Client: The target is the nickel metallochaperone HypA from Acidobacteriota: MHELSIAVSIVDAVCEELQRRGDPRLIAVHLTMGALSGVVKESLLFAYDAACEGTPLAGTQLVIEETPGEEFLVTALEIEDERDAAD

The starting binder is a nanobody: QVQLQESGGGLVQAGGSLRLSCAASERISSFYTIGWFRQGPGKEREFAAAINWIIDVTYYADSVKGRFTISRDNDKNTVYLQMNSLKPDDTAVYYCAALSIGGGGSSYEPENYDYWGQGTQVTVSS

How does it sit?

Consultant: Structures and mutation effects alike come from computed predictions, not measurements. Numbering runs sequentially along each chain, without an antibody scheme.

The binder straddles a target helix and strand. In CDR1, Ser30 rests on helix residue Glu16, while Tyr32 lies against strand residues Phe72 and Leu73 and hydrogen-bonds to the Phe72 backbone. In CDR2, Ile54 and Ile55 cover target Ile6, Ser9, Ile10 and Phe72. In CDR3, Ile101 nestles among target Ala13, Val14, Glu17 and Val74, and Gly102 forms a backbone-to-backbone hydrogen bond with Val74.

Client: If Tyr32→Asn and Ser100→Ala go into the binder, is the complex more or less stable?

Consultant: Less stable, by prediction. Tyr32 gives up its ring's contact with the target strand, while Ser100 only grazes target Glu17 and Arg20 to begin with. The mutant has no reliable pose, so its new contacts are unknown.

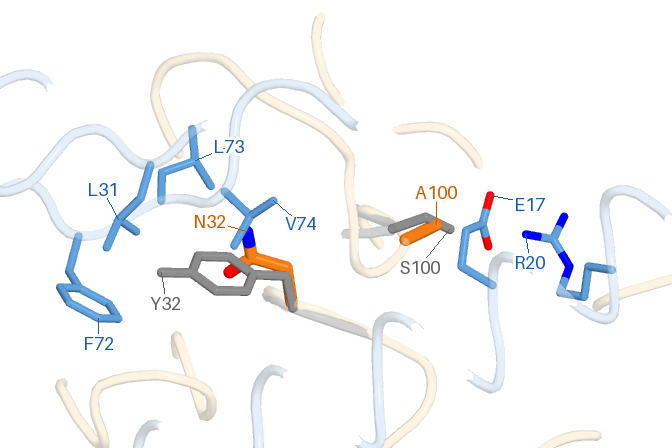
Tyr32→Asn and Ser100→Ala laid onto the parent's pose, with old side chains gray, new ones orange, and target residues, including Glu17, Arg20 and Phe72, blue. Each close-up shows one of several predicted models, with close polar atoms joined by dashes; the discussion ignores those that don't recur across predictions.

Client: What is the expected outcome of Ser30→Gly, Tyr32→Asn and Ser100→Ala?

Consultant: Probably improved binding, and this becomes the parent sequence. The pose shifts: Gly30 only skims the target helix, Asn32 lies against target Leu73 and Val74 and hydrogen-bonds to the Val74 backbone, and Ala100 brushes Val74. Binder Tyr59, Ile101 and Ser106 gain contacts with target Glu70, Leu77 and Glu71, respectively. Only Gly30 distinguishes this from the previous mutant, so removing that side chain may let the other changes settle in.

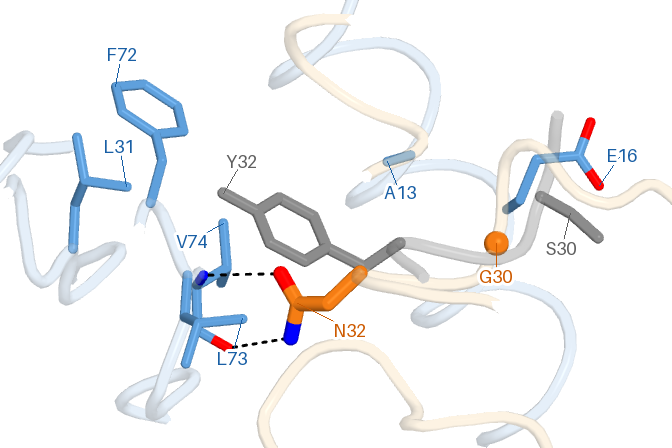
Tyr32→Asn and Ser30→Gly beside target Ala13, Glu16, Leu73 and Val74.

Client: Are Asn32→Tyr and Ile101→Leu bad news for binding?

Consultant: Yes, the prediction is very bad news, with no dependable pose. Asn32's bond to target Val74 is removed, and leucine's different branching may fit poorly where Ile101 sits between helix and strand. Either mutation could be responsible.

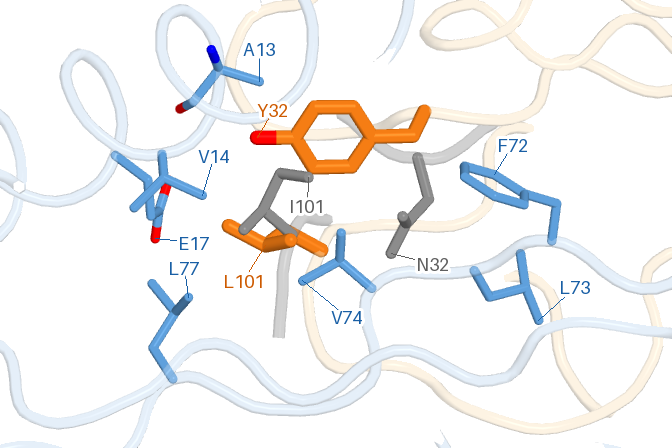
Ile101→Leu and Asn32→Tyr near target Ala13, Glu17, Val74 and Leu77.

Client: Weaker or stronger: the binder with Ser29→Lys and Asn32→Phe?

Consultant: Weaker, as modelled. Lys29, like serine, only grazes the target helix. Phe32 lies along target Phe72, Leu73 and Val74, but its ring cannot make asparagine's hydrogen bond. That loss may outweigh new bonds from the binder's Gly30 and Ile101 backbones to target Arg20 and Arg21.

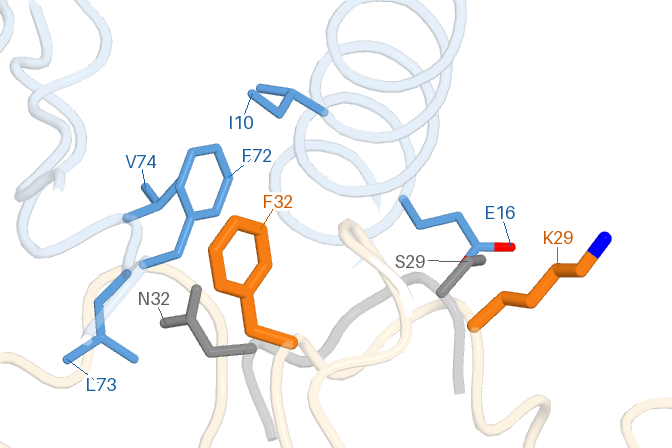
Asn32→Phe and Ser29→Lys with target Glu16, Phe72, Leu73 and Val74.

Client: With Gly104→Tyr and Gly105→Arg, is the complex more or less stable?

Consultant: Much less stable, by prediction. Tyr104 rests on target Thr75, which glycine only brushes, and position 105 still has little contact with target Leu73. These contacts don't explain the drop; perhaps the loop needs glycine's backbone freedom.

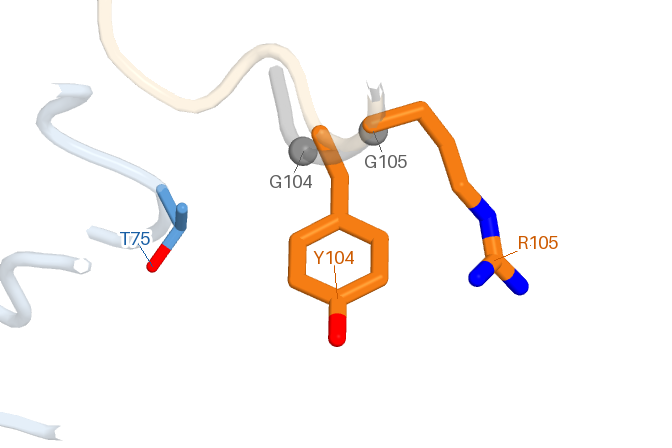
Gly104→Tyr and Gly105→Arg with target Thr75.

Client: What outcome is expected from Gly102→Phe and Tyr115→Glu?

Consultant: Probably greatly diminished binding, with no trustworthy pose. In the parent sequence, Gly102 bonds to the target's Val74 backbone and Tyr115 to target Arg20. A bulky ring could obstruct that close backbone approach, though the tyrosine's loss may also matter.

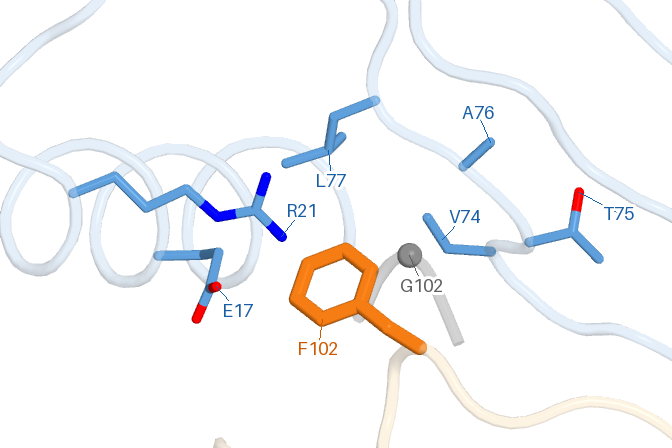
Gly102→Phe near target Arg21, Val74, Thr75 and Leu77.

Client: Is the mutant with Ile101→Asn and Tyr115→Ser bad news?

Consultant: Yes, predicted binding falls sharply, and the pose is uncertain. Asn101 puts a polar amide where isoleucine meets the target's nonpolar Ala13, Val74 and Leu77. Ser115 may also be too short to keep tyrosine's bond to target Arg20.

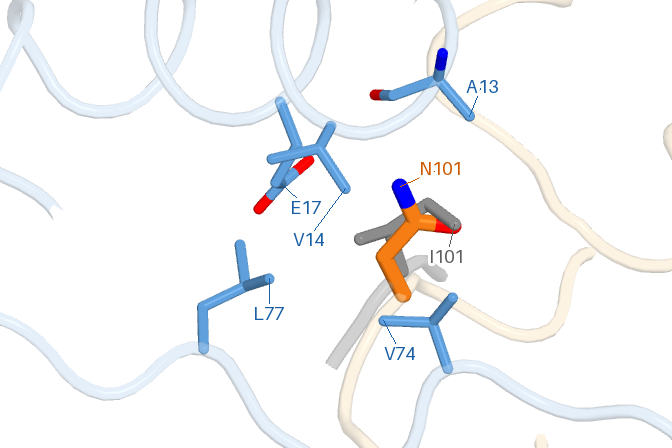
Ile101→Asn laid onto the parent's pose, among target Ala13, Glu17, Val74 and Leu77.

Client: Weaker or stronger with Asp56→Gly and Tyr108→Arg?

Consultant: Much stronger in the prediction, making this the parent sequence. Tyr108 hydrogen-bonds to target Glu70 and leans on Glu71; Arg108 instead forms a salt bridge with Glu70, while binder Ser106 loses its bond to Glu71. Position 56 has no consistent contact either way. Both mutations make the binder more positive, which plausibly suits this acidic target loop, but their contributions can't be separated.

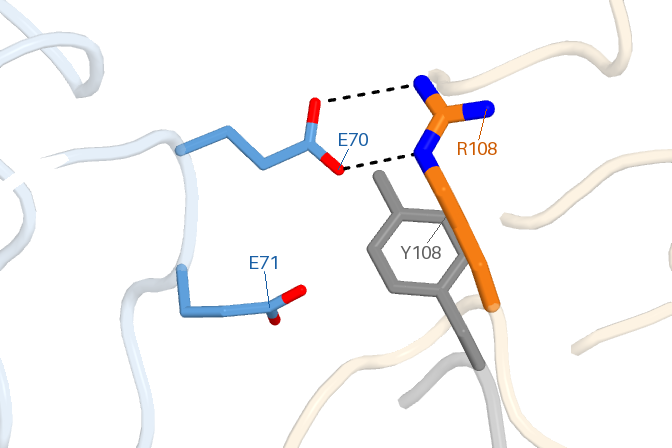
Tyr108→Arg beside target Glu70 and Glu71.

Client: Do Ser29→Thr, Ile54→Thr, Gly103→Asp and Ser106→Ala make the complex more or less stable?

Consultant: Far less stable, as computed, although Asp103 gains a salt bridge to target Arg21 and the binder's Ile101 backbone bonds there too. Thr29 and Ala106 make only glancing contacts. Thr54 still meets target Phe72, but offers less nonpolar surface than isoleucine. That, or losing flexible Gly103 beside the strand, may be the cost.

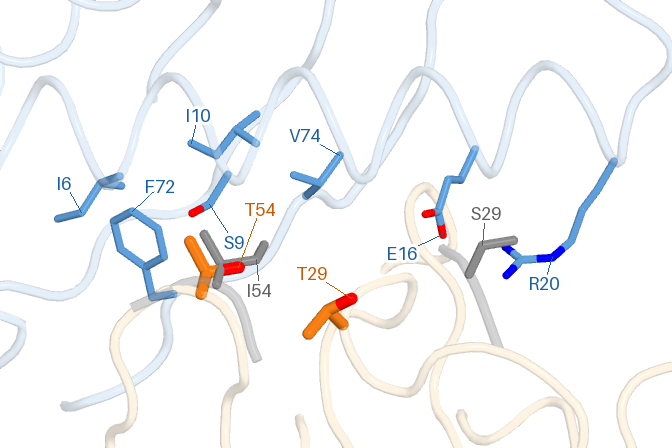
Ile54→Thr and Ser29→Thr with target Ile6, Ile10, Glu16 and Phe72.

Client: What should I expect from Thr33→Ser and Ser107→Leu?

Consultant: Probably unchanged binding, so the parent sequence stays. Position 33 loses a faint contact with target Leu73, position 107 loses its hydrogen bonds to target Glu71, and binder Tyr59 loses its bond to the target's Glu70 backbone. Those bonds appear dispensable.

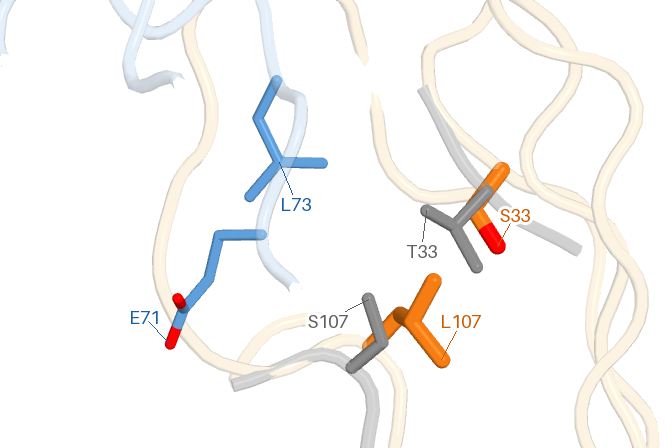
Ser107→Leu and Thr33→Ser with target Glu71 and Leu73.

Client: Do Ile101→Val and Gly102→Asn spell bad news?

Consultant: Yes, a large predicted loss. The smaller Val101 keeps target Val74 and Leu77 but lets go of Ala13 and Glu17 on the helix. Asn102 bonds to target Arg21 in place of the backbone pairing with Val74. Both changes plausibly loosen CDR3's hold.

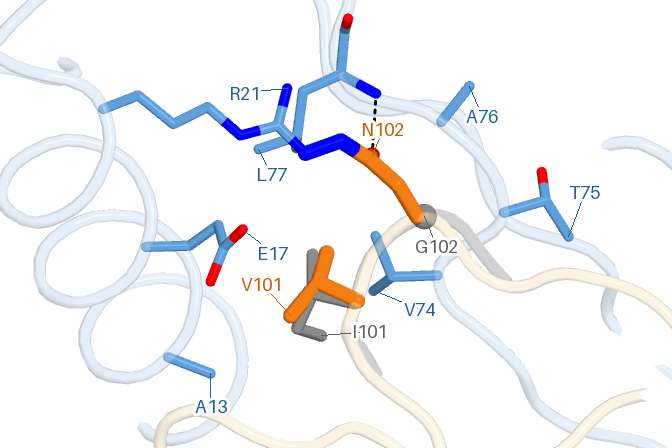
Ile101→Val and Gly102→Asn among target Ala13, Glu17, Arg21, Val74 and Leu77.

Client: Weaker or stronger: Ile55→Phe, Tyr59→Asn and Leu99→Phe?

Consultant: Much weaker, by prediction, with no settled pose. In the parent sequence, Ile55 covers target Ile6 and Phe72, Tyr59 holds target Glu70, and Leu99 brushes target Leu73. The new rings may crowd the fit, and asparagine may fall short of Glu70.

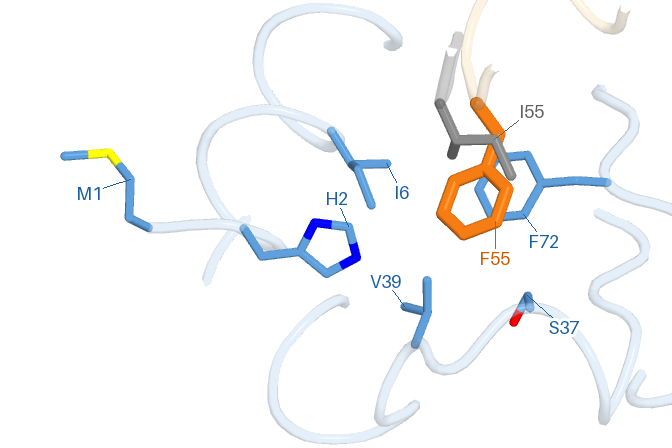
Ile55→Phe near target Ile6, Ser37, Val39 and Phe72.

Client: With Thr33→Ser, Ser107→Leu and Glu109→Asp, is the complex more or less stable?

Consultant: About equally stable, as modelled, so none is kept. Ser33 again loses touch, and the bonds from binder Ser107 and Tyr59 to the target loop disappear, though Leu107 now rests on target Leu73. Position 109 has no consistent contact before or after, and shortening it seems neutral.

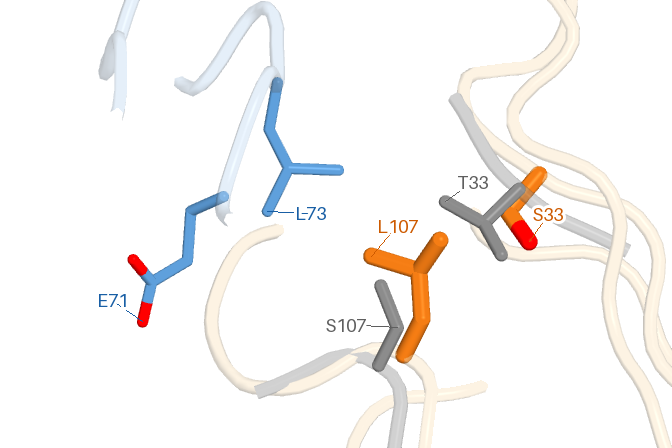
Ser107→Leu and Thr33→Ser near target Glu71 and Leu73.

Client: What is the expected outcome of Gly30→Ser, Ile101→Pro, Gly103→Asp and Ser107→Thr?

Consultant: Probably much poorer binding, and the mutant can't be placed reliably. Proline constrains the backbone and replaces the isoleucine bridging the target's helix and strand. Glycines near both also gain side chains, and Thr107 may alter the bonds to target Glu71, so no single cause is established.

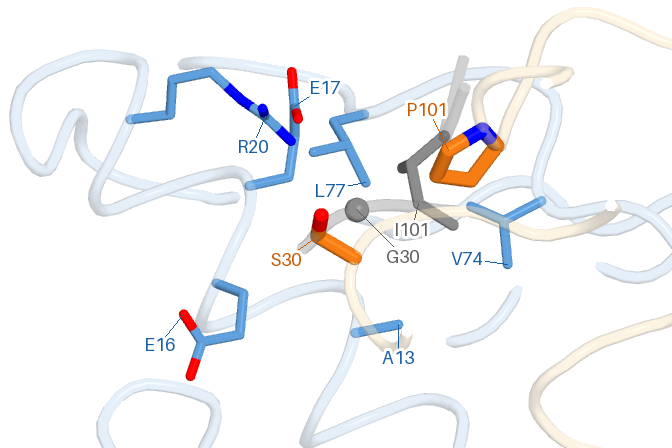
Ile101→Pro and Gly30→Ser laid onto the parent's pose, with target Ala13, Glu16, Val74 and Leu77.

Client: Are Ile101→Val and Arg108→Asn bad news for binding?

Consultant: Yes, expected binding is far weaker, with no convincing pose. Valine trims the side chain lodged between target Ala13 and Val74, and neutral asparagine cannot keep the salt bridge to target Glu70. Both may contribute.

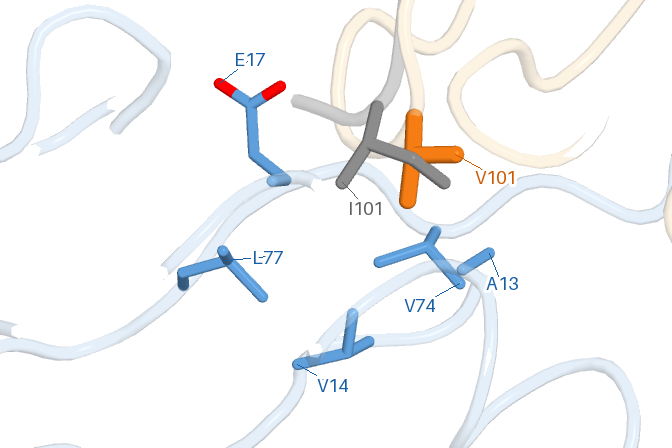
Ile101→Val laid onto the parent's pose, beside target Ala13, Glu17, Val74 and Leu77.

Client: Weaker or stronger with Gly30→Asp, Ile55→Leu, Leu99→Gly and Ser106→Thr?

Consultant: Far weaker, as computed, and the pose is unresolved. Asp30 may be repelled by nearby target Glu16, and Leu55 may fit target Ile6 and Phe72 less well. Binder Leu99 and Ser106 scarcely reach the target, though glycine at 99 could unsettle CDR3.

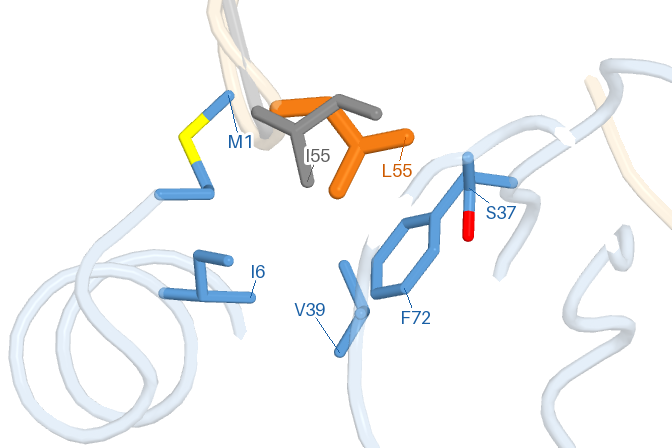
Ile55→Leu laid onto the parent's pose, near target Ile6, Val39 and Phe72.

Client: If Thr33→Tyr, Trp53→Leu, Ser107→Leu and Glu109→Asp go in, is the complex more or less stable?

Consultant: More stable, by prediction, and all four are kept. Where Thr33 only grazes target Leu73, Tyr33 lies against it and hydrogen-bonds to the target's Phe72 backbone. Leu107 trades serine's bonds to target Glu71 for contact with Glu70, and binder Tyr59 loses its hydrogen bond. Positions 53 and 109 still lack consistent contacts. Since Leu107 and Asp109 bring no gain alongside Ser33, Tyr33 is a plausible cause, but Leu53 could contribute indirectly.

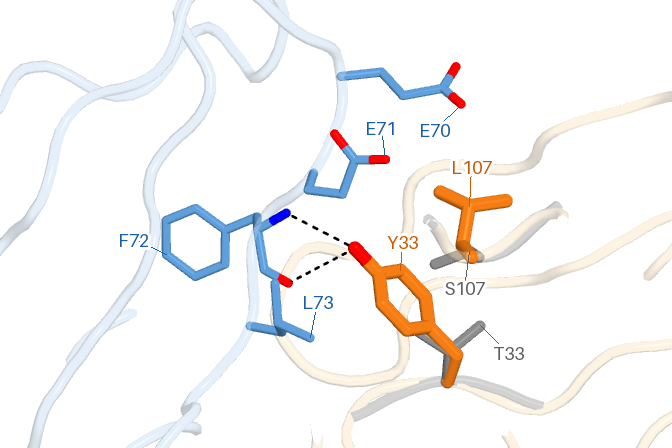
Ser107→Leu and Thr33→Tyr with target Glu70, Glu71, Phe72 and Leu73.

Client: Which design is best overall?

Consultant: That mutant, with a confidently modelled interface and far better predicted binding than the start. It carries Ser30→Gly, Tyr32→Asn, Thr33→Tyr, Trp53→Leu, Asp56→Gly, Ser100→Ala, Ser107→Leu, Tyr108→Arg and Glu109→Asp.

Its sequence is: QVQLQESGGGLVQAGGSLRLSCAASERISGFNYIGWFRQGPGKEREFAAAINLIIGVTYYADSVKGRFTISRDNDKNTVYLQMNSLKPDDTAVYYCAALAIGGGGSLRDPENYDYWGQGTQVTVSS

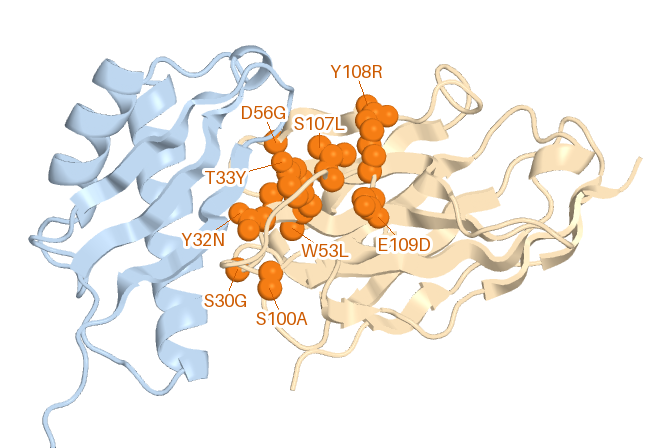
The whole final complex, with the target pale blue, the binder pale orange, and side chains that differ from the start as orange spheres.

Client: What does this target want from a binder?

Consultant: The predictions favor hydrogen bonds to the backbone of the target strand: binder Asn32 and Gly102 to Val74, and binder Tyr33 and Asn52 to Phe72. Beside these they favor branched nonpolar side chains, with binder Ile54 and Ile55 on target Phe72, and binder Ile101 spanning helix and strand. Glycine at binder position 30 seems to help this fit. Complementary charges complete it: binder Arg108 pairs with target Glu70, and binder Glu26 and Arg27 with target Arg20 and Glu16, respectively.

They argue against replacing binder Ile101, Ile54, Ile55 or the glycines from 102 to 105. Every such mutant fares far worse, although each carries more than one mutation. Nor do they reward extra polar contacts at any price: the mutants that gain bonds to target Arg21 all lose predicted binding, so preserving the backbone pairing and nonpolar fit appears to matter more.